# Mutations at the interface of a minibinder and a Nudix hydrolase

The binder covers a strand surface that includes target F19, L21, T81 and V83, along with an adjoining loop and helix around target Y56. The target is a Nudix hydrolase domain-containing protein from Clostridium thermobutyricum, and the binder is a 67-residue miniprotein.

Target sequence: MFFQEVLGNTEIIREKINFRLAMRAVILNENKILLIKTNRGDFIFPGGGVKSGETYNEALKREVIEESGYIIDTVGENLGTIVERKIDEFDKESMFDMTSMYYLCDLSGEKTSQNLDDYEREQEFSPVWTTIDEALSKNEKIIEDEKDIMNPWVERETLALRKVKEYISQ

Starting binder: MNPLDQKVDIDFSKAKRLRRFEKDGNFKLLLIQEDGKAYLFNIMTPKIEEELTKEEFEKRLKKLKAQ

A model of the two together, with the target as the first chain:
């Protein structure tokens, strides 16, 4: 495992915890990475929460096909984890606690249409092949200029992009 | 057998209380669900390492909080 990071306040303890476990795909081809671009201009890794009764492989394959239409052939190395902890936005008596796991994945070469949910459709989730530097530049600009209104995942996904950049440069 | 093909038979939306901790490079959850079922779950493998009674869960939680 290449990285292990924590975002937010690790000292706050609440008895009620809204916990989430998410699988996120790192898909590299030449000098490009497959990301999802939102209508606010930020870039995120394709992925999402593990459902009860799923395997990690099933969750990764499902989320990537739903968000991008690309089909994973193999799930490889766990590159790292990011843990987010903060007071829950919608319930101040609760802690939000999410573990995101980032896996290298290879594509099958097949592609189909996206199957977005209502929120993803409203955000206009669009699969794009881009360089890590381009995605970092856009996300970092958003953090600098639009922190108060940016999507809640931008800091996490930008940290993950920095770690992937470090990984491929070694 | 690929460990990533093991099913995660835990519904985290039903977790009433949980505590995340690390031991020997493994990230683990000590959790109890609404129905009183409790688990020690290894996120990394993944694997349900133990099924616990409510009393065992409370004992383990108290020990973790004392660290």
């Amino acid at each position: 495992m290449f990285f292990q990071e924590v975002l937010g306040n690790t000292e706050i303890i609440r008895e009620k915890i809204n916990f989430r476990l998410a699988m996120r795909a790192v898909i590299l081809n030449e000098n490009k990475i497959l990301l999802i671009k939102t209508n606010r201009g930020d870039f995120i890794f394709p992925g999402g929460g593990v459902k009860s009764g799923e395997t990690y492989n099933e969750a990764l394959k499902r989320e990537v096909i739903e968000e991008s239409g690309y089909i994973i052939d193999t799930v490889g190395e766990n590159l790292g984890t990011i843990v987010e902890r903060k007071i829950d936005e919608f319930d101040k008596e609760s802690m939000f606690d999410m573990t995101s796991m980032y896996y290298l994945c290879d594509l099958s070469g097949e592609k189909t249409s996206q199957n977005l949910d209502d929120y993803e459709r409203e955000q206009e989730f669009s699969p794009v092949w881009t360089t890590i530097d381009e995605a970092l530049s856009k996300n970092e600009k958003i953090i600098e200029d639009e922190k108060d209104i940016m999507n809640p995942w931008v800091e996490r996904e930008t940290l993950a992009l920095r770690k992937v950049k470090e990984y491929i440069s070694q | 057998m690929n460990p990533l093909d093991q099913k995660v038979d835990i519904d985290f939306s039903k977790a009433k209380r949980l505590r995340r901790f690390e031991k020997d490079g493994n990230f683990k959850l000590l959790l109890i669900q609404e129905d009183g079922k409790a688990y020690l779950f290894n996120i990394m493998t993944p694997k349900i390492e133990e099924e616990l009674t409510k009393e065992e869960f409370e004992k383990r939680l108290k020990k973790l909080k004392a660290q």

All structures and binding effects here are model predictions, not experimental findings. Each candidate is built on and compared with the reference, the best design so far, and its mutations are kept only if it becomes the new reference. Mutated positions always belong to the binder.

## 1. P46F

P46, in a binder strand, rests against target Y56. With P46F, the predicted hold on the target loosens sharply. The phenylalanine reaches target T55 as well as Y56, but its ring is probably too bulky for this site.

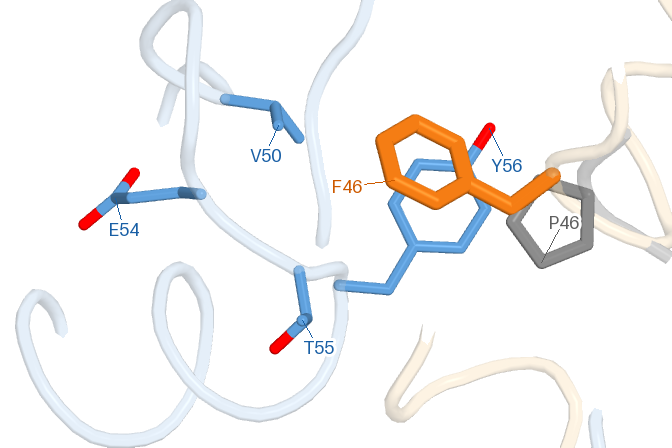
P46F beside target T55 and Y56, with the old side chain gray, the new one orange and target residues blue. The close-ups each come from a single predicted structure, whose polar contacts are dashed; the text goes by what most predictions agree on, which may be fewer bonds.

## 2. F41M

Strand residue F41 only grazes target Y56. Modeling suggests that, upon F41M, the binder loses affinity. Methionine grazes Y56 too, but binder I43 loses contact with target M101, so the ring may support neighboring interface residues.

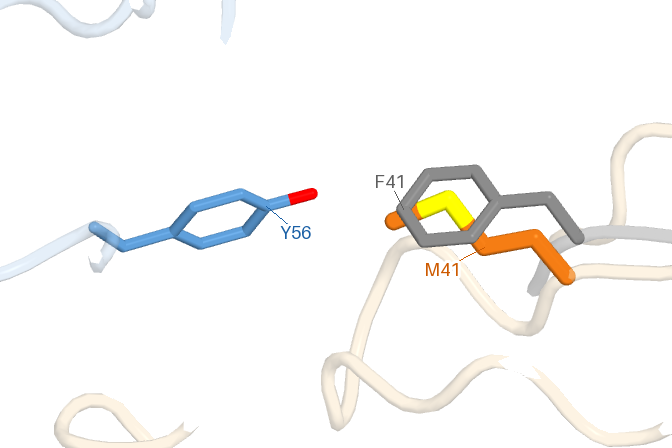
F41M near target Y56.

## 3. P46A

This mutation returns to the proline against target Y56. The predicted outcome of P46A is a gain in binding, and the candidate becomes the reference. Alanine keeps the Y56 contact, while binder R17 and K65 form salt bridges with target E15, and binder L4 shifts a backbone hydrogen bond from target Y56 to T55. A small side chain may let the surfaces settle together.

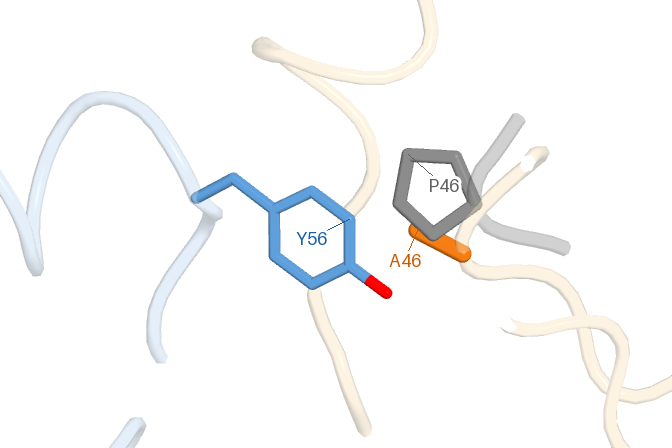
P46A against target Y56.

## 4. F12V+F27I

Loop residue F12 lies against target F19 and L21, and strand residue F27 against target M1, Q4 and T81. With F12V+F27I, the modeled hold loosens. Valine retains only F19 and isoleucine only T81. Both smaller side chains cover less surface, and either could be responsible.

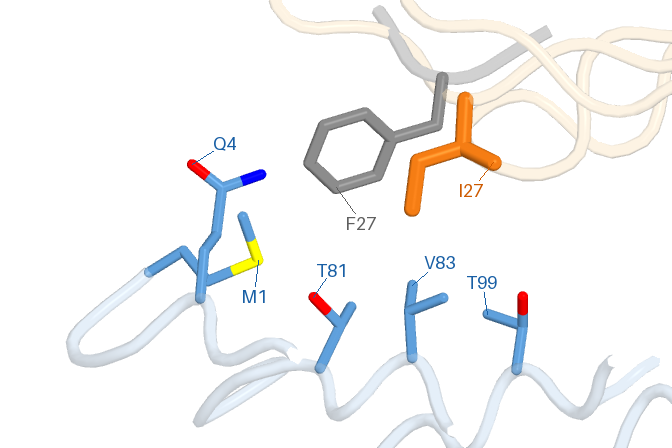
F27I among target M1, Q4, T81 and V83.

## 5. L4E

Loop residue L4 touches target V75 and Y103, and its backbone bonds to target T55 and N57. Upon L4E, the binder is predicted to lose affinity. Glutamate keeps those bonds, adds one to target Y56 and still touches Y103, but leaves V75. A charge likely suits this hydrophobic patch poorly.

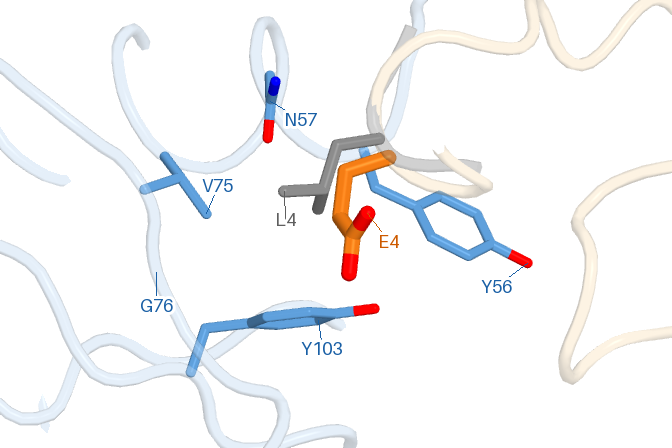
L4E near target N57, V75 and Y103.

## 6. L29F

L29 extends from a binder strand onto target F19. The computed outcome of L29F is a loss of binding. The ring meets target L21 and T99 instead, and binder L18 and F27 lose contact with target I17 and T81, respectively. The added bulk seems to disturb the surrounding fit.

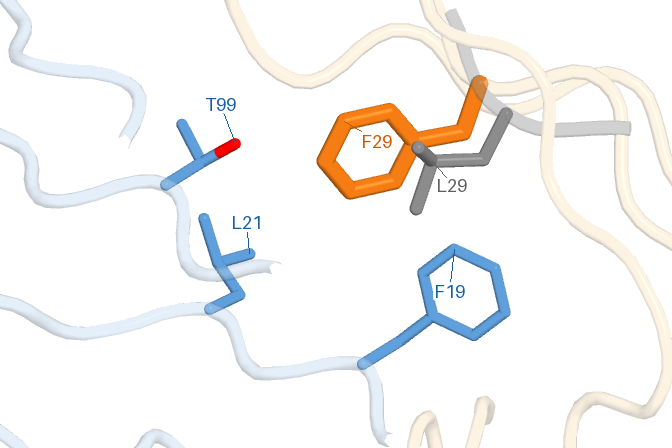
L29F with target F19, L21 and T99.

## 7. L18F+F41Q

Loop residue L18 covers target I17 and F19, while F41 brushes target L21 and Y56. With L18F+F41Q, the predicted hold loosens greatly. The new ring additionally reaches target D97, and glutamine makes no lasting target contact. Removing the F41 ring may contribute, as in candidate 2, but the effects are not separated.

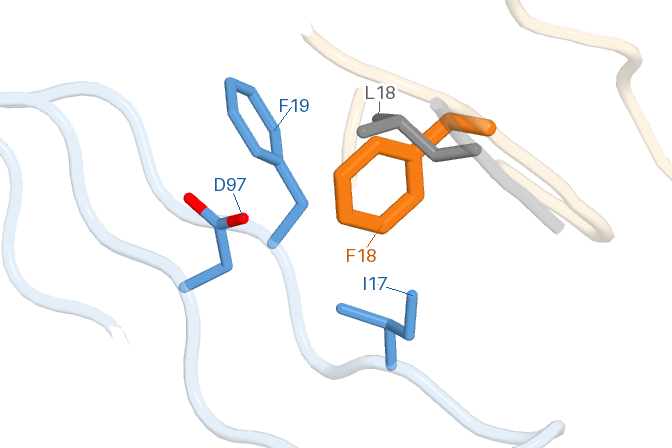
L18F beside target I17, F19 and D97.

## 8. E22K+N26E

Both positions lie in binder strands, where E22 skims target Q4 and N26 has no stable target contact. Modeling suggests that, upon E22K+N26E, the binder gains affinity, and both mutations enter the reference. Lysine hydrogen-bonds to Q4, as does the backbone of binder G25, and binder F27 gains target V83 while losing M1. The new glutamate makes no steady contact. Anchoring at Q4 is a plausible cause, although neither mutation is tested alone.

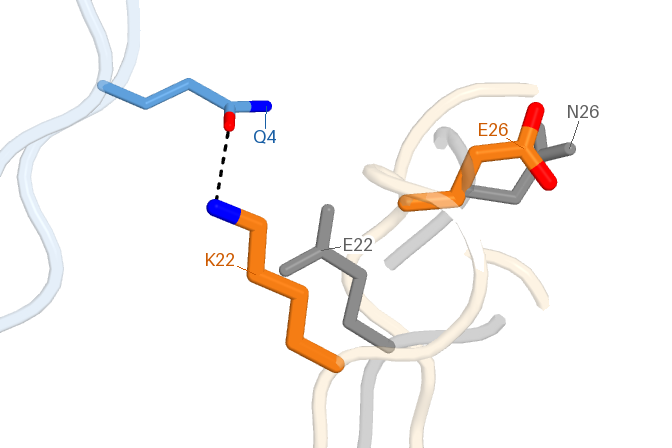
E22K+N26E near target Q4.

## 9. L29N

L29 supplies a nonpolar contact with target F19. The predicted outcome of L29N is a large loss of binding. Asparagine hardly reaches F19, and the bond from binder K22 to target Q4 disappears. A short polar amide is probably a poor cover for the aromatic ring.

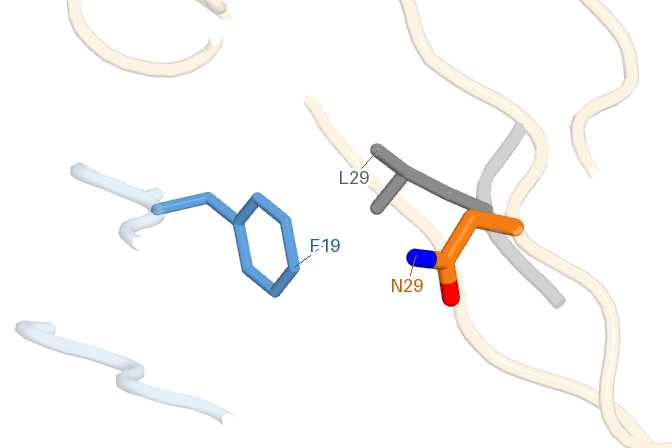
L29N beside target F19.

## 10. K7R+F12R

Loop residue K7 hydrogen-bonds to the backbone of target G53, and F12 covers target F19 and L21. With K7R+F12R, the computed hold loosens sharply. R7 adds contact with target T55 and a salt bridge to target E58, while R12 keeps the old contacts and bonds to the backbone of target V50. Placing a charge on a hydrophobic patch may outweigh these additions, though neither mutation is isolated.

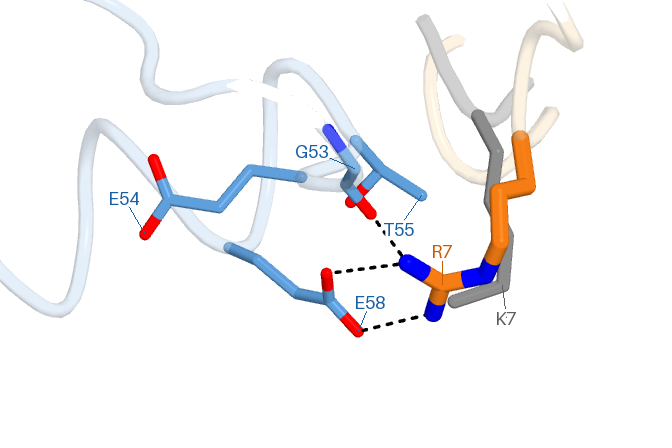
K7R with target G53, T55 and E58.

## 11. F12A

Here the ring against target F19 and L21 is replaced on its own. Upon F12A, the binder loses affinity in the model. Alanine touches F19 but not L21, and binder V8 parts from target V50. The ring's reach across the patch appears to matter.

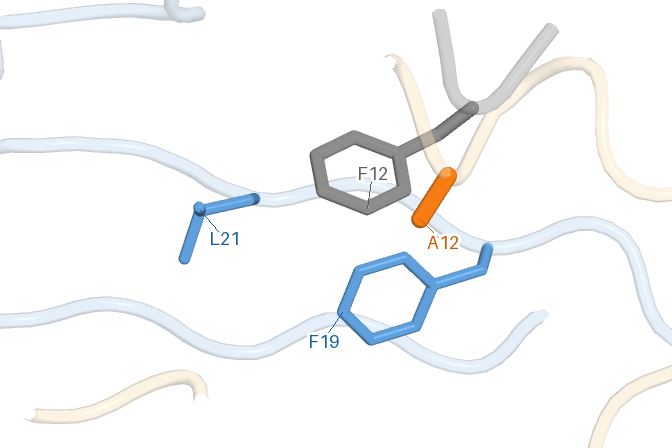
F12A opposite target F19 and L21.

## 12. P3I+M44H

Both are loop residues: P3 brushes target Y56, and M44 touches target M1 and M101. The expected outcome of P3I+M44H is a loss of binding. Isoleucine makes no lasting contact, and histidine keeps only M1. The more polar histidine may fit poorly between methionines, but P3I could also contribute.

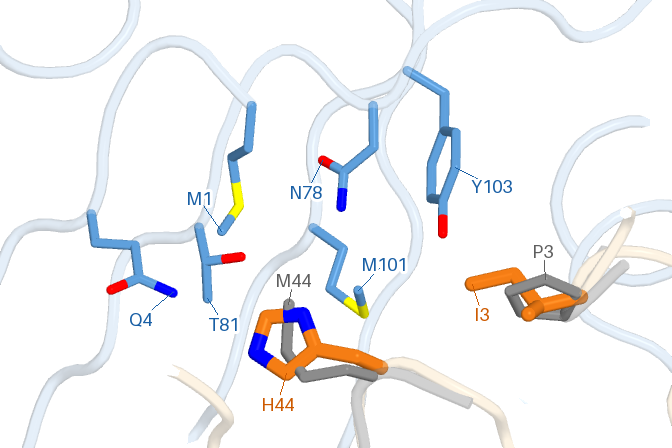
P3I+M44H with target M1, M101 and Y103.

## 13. L18Y+K65R

L18 lies against target I17 and F19, and helix residue K65 forms a salt bridge with target E15. With L18Y+K65R, the modeled hold loosens greatly. Tyrosine adds contact with target N18, but arginine does not maintain the bridge. Either the bulkier ring or the lost charge pair could be the cause.

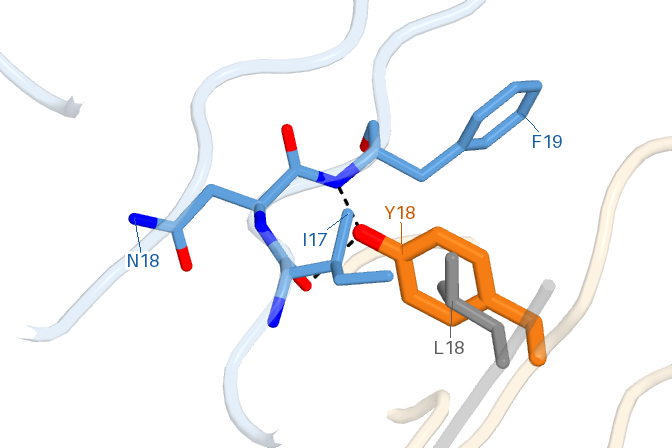
L18Y beside target I17, N18 and F19.

## 14. D5L+L18K

In this reference, loop residue D5 only grazes target T55 and N57, while L18 covers target I17 and F19. Modeling suggests that, upon D5L+L18K, the binder loses much affinity. The new leucine just brushes T55. Lysine keeps the old contacts, touches target N18 and bonds to the I17 backbone. Its charge may be unwelcome on this nonpolar surface, though D5L clouds the attribution.

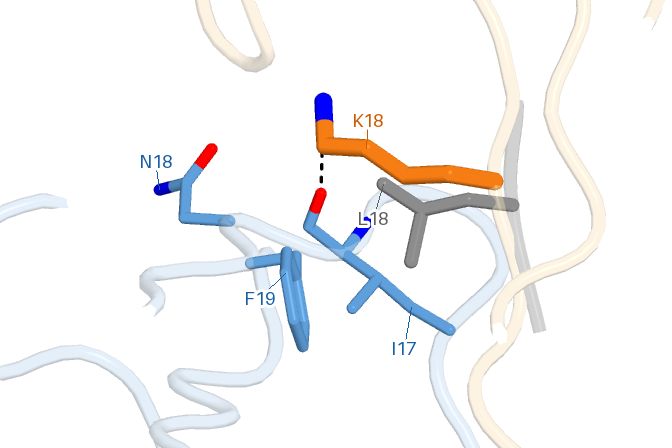
L18K with target I17, N18 and F19.

## 15. L18P

The leucine over target I17 and F19 now changes alone. The predicted outcome of L18P is a gain in binding, making this candidate the reference. Proline preserves both contacts and binder R20 gains one with F19, although binder K7 loses its bond to target G53. The compact, nonpolar ring may stiffen the loop in a favorable shape.

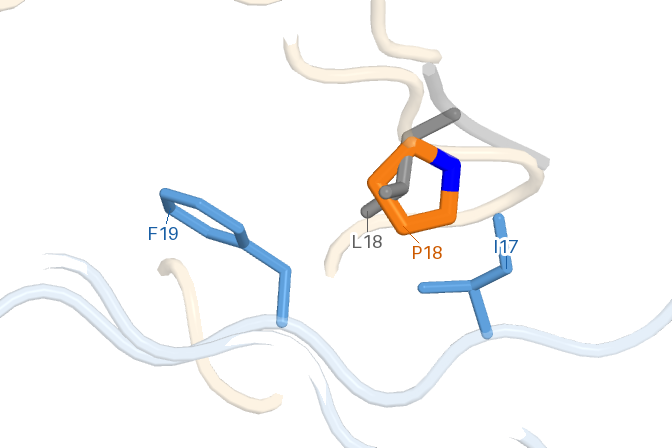
L18P against target I17 and F19.

## 16. F12W+R19K

F12 contacts target F19 and L21, and strand residue R19 leans on target I12. With F12W+R19K, the predicted hold loosens sharply. Tryptophan keeps both contacts and bonds to the backbone of target V50, whereas lysine loses I12. An oversized ring, the shorter lysine or both may be responsible.

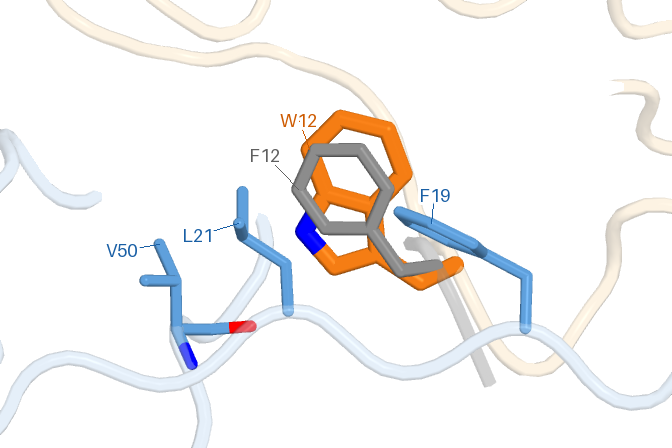
F12W with target F19, L21 and V50.

## 17. L4M+L29I

The side chain of L4 meets target V75 and Y103, and that of L29 meets target F19. Upon L4M+L29I, modeled affinity falls steeply. These contacts persist, and methionine also lies against target Y56 and N57. Elsewhere, binder R19 moves from target I12 to E15, and binder R20 and K22 lose target F19 and Q4, respectively. The contacts at the mutated positions do not explain the result.

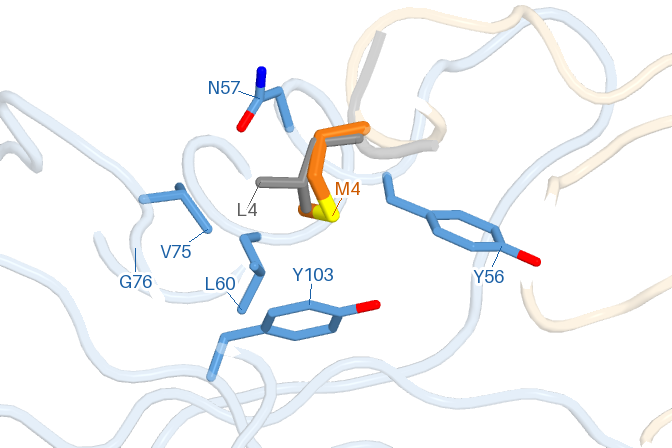
L4M among target Y56, N57, V75 and Y103.

## 18. G25Y

Loop residue G25 hydrogen-bonds to target Q4 through its backbone. The computed outcome of G25Y is a large loss of binding. Tyrosine rests against Q4, but that bond is gone, as is one between binder D5 and target N57. Glycine probably permits a backbone shape or close approach that tyrosine cannot.

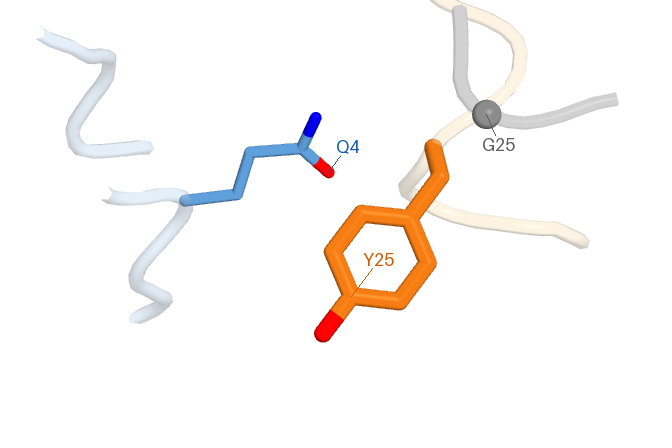
G25Y beside target Q4.

## 19. L29M

L29 still sits against target F19. With L29M, the predicted hold loosens. Methionine maintains that contact, while binder R19 loses target I12. Leucine's branched shape may fit better than a flexible chain, although the contacts leave this uncertain.

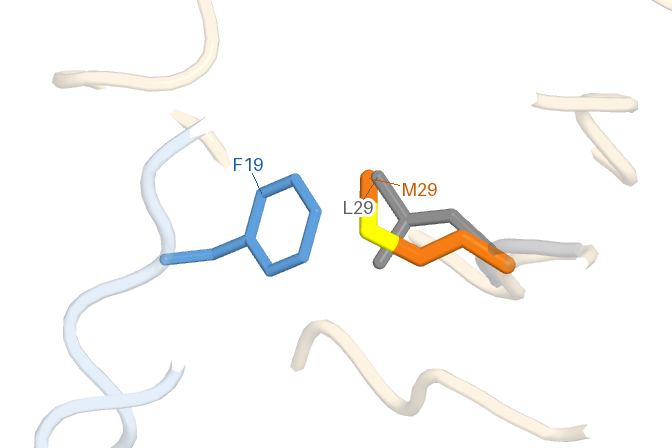
L29M against target F19.

## What the target wants from a binder

The best design is candidate 15, which carries L18P+E22K+N26E+P46A and is predicted to bind far better than the starting binder, with a confidently modeled interface.

Final binder: MNPLDQKVDIDFSKAKRPRRFKKDGEFKLLLIQEDGKAYLFNIMTAKIEEELTKEEFEKRLKKLKAQ

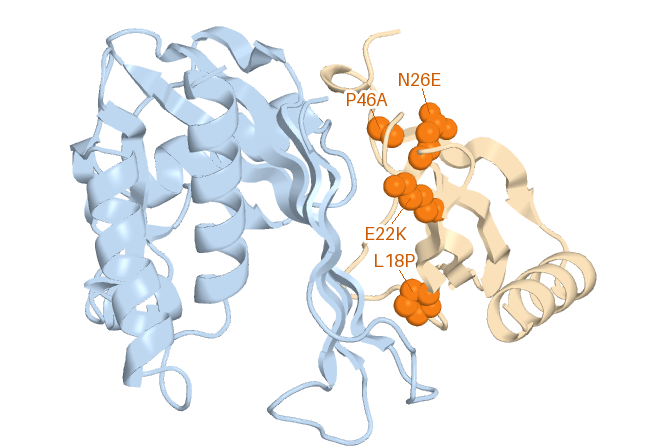
The final complex, with the target pale blue, the binder pale orange and side chains that differ from the start as orange spheres.

The predictions favor closely fitted nonpolar side chains around target I17, F19 and L21: phenylalanine at binder position 12, proline at 18 and leucine at 29. Near target Y56, they favor a small alanine at binder position 46 and retention of binder F41. Binder L4 suits target V75 and Y103, while binder F27 and M44 cover the strand surface at target T81, V83 and M101.

Polar contacts border these patches. The favored design pairs binder K22 and G25 with target Q4, binder R20 with target D97, and binder K65 with target E15. The backbones of binder L4 and V8, untested in the case of V8, bond along the target loop and helix from G53 to N57.

The predictions argue against bulk at binder positions 25, 29 and 46, a charge at 4, a polar group at 29 and truncation at 12. Extra contacts alone are a poor guide, since several candidates that add them are predicted to bind less well.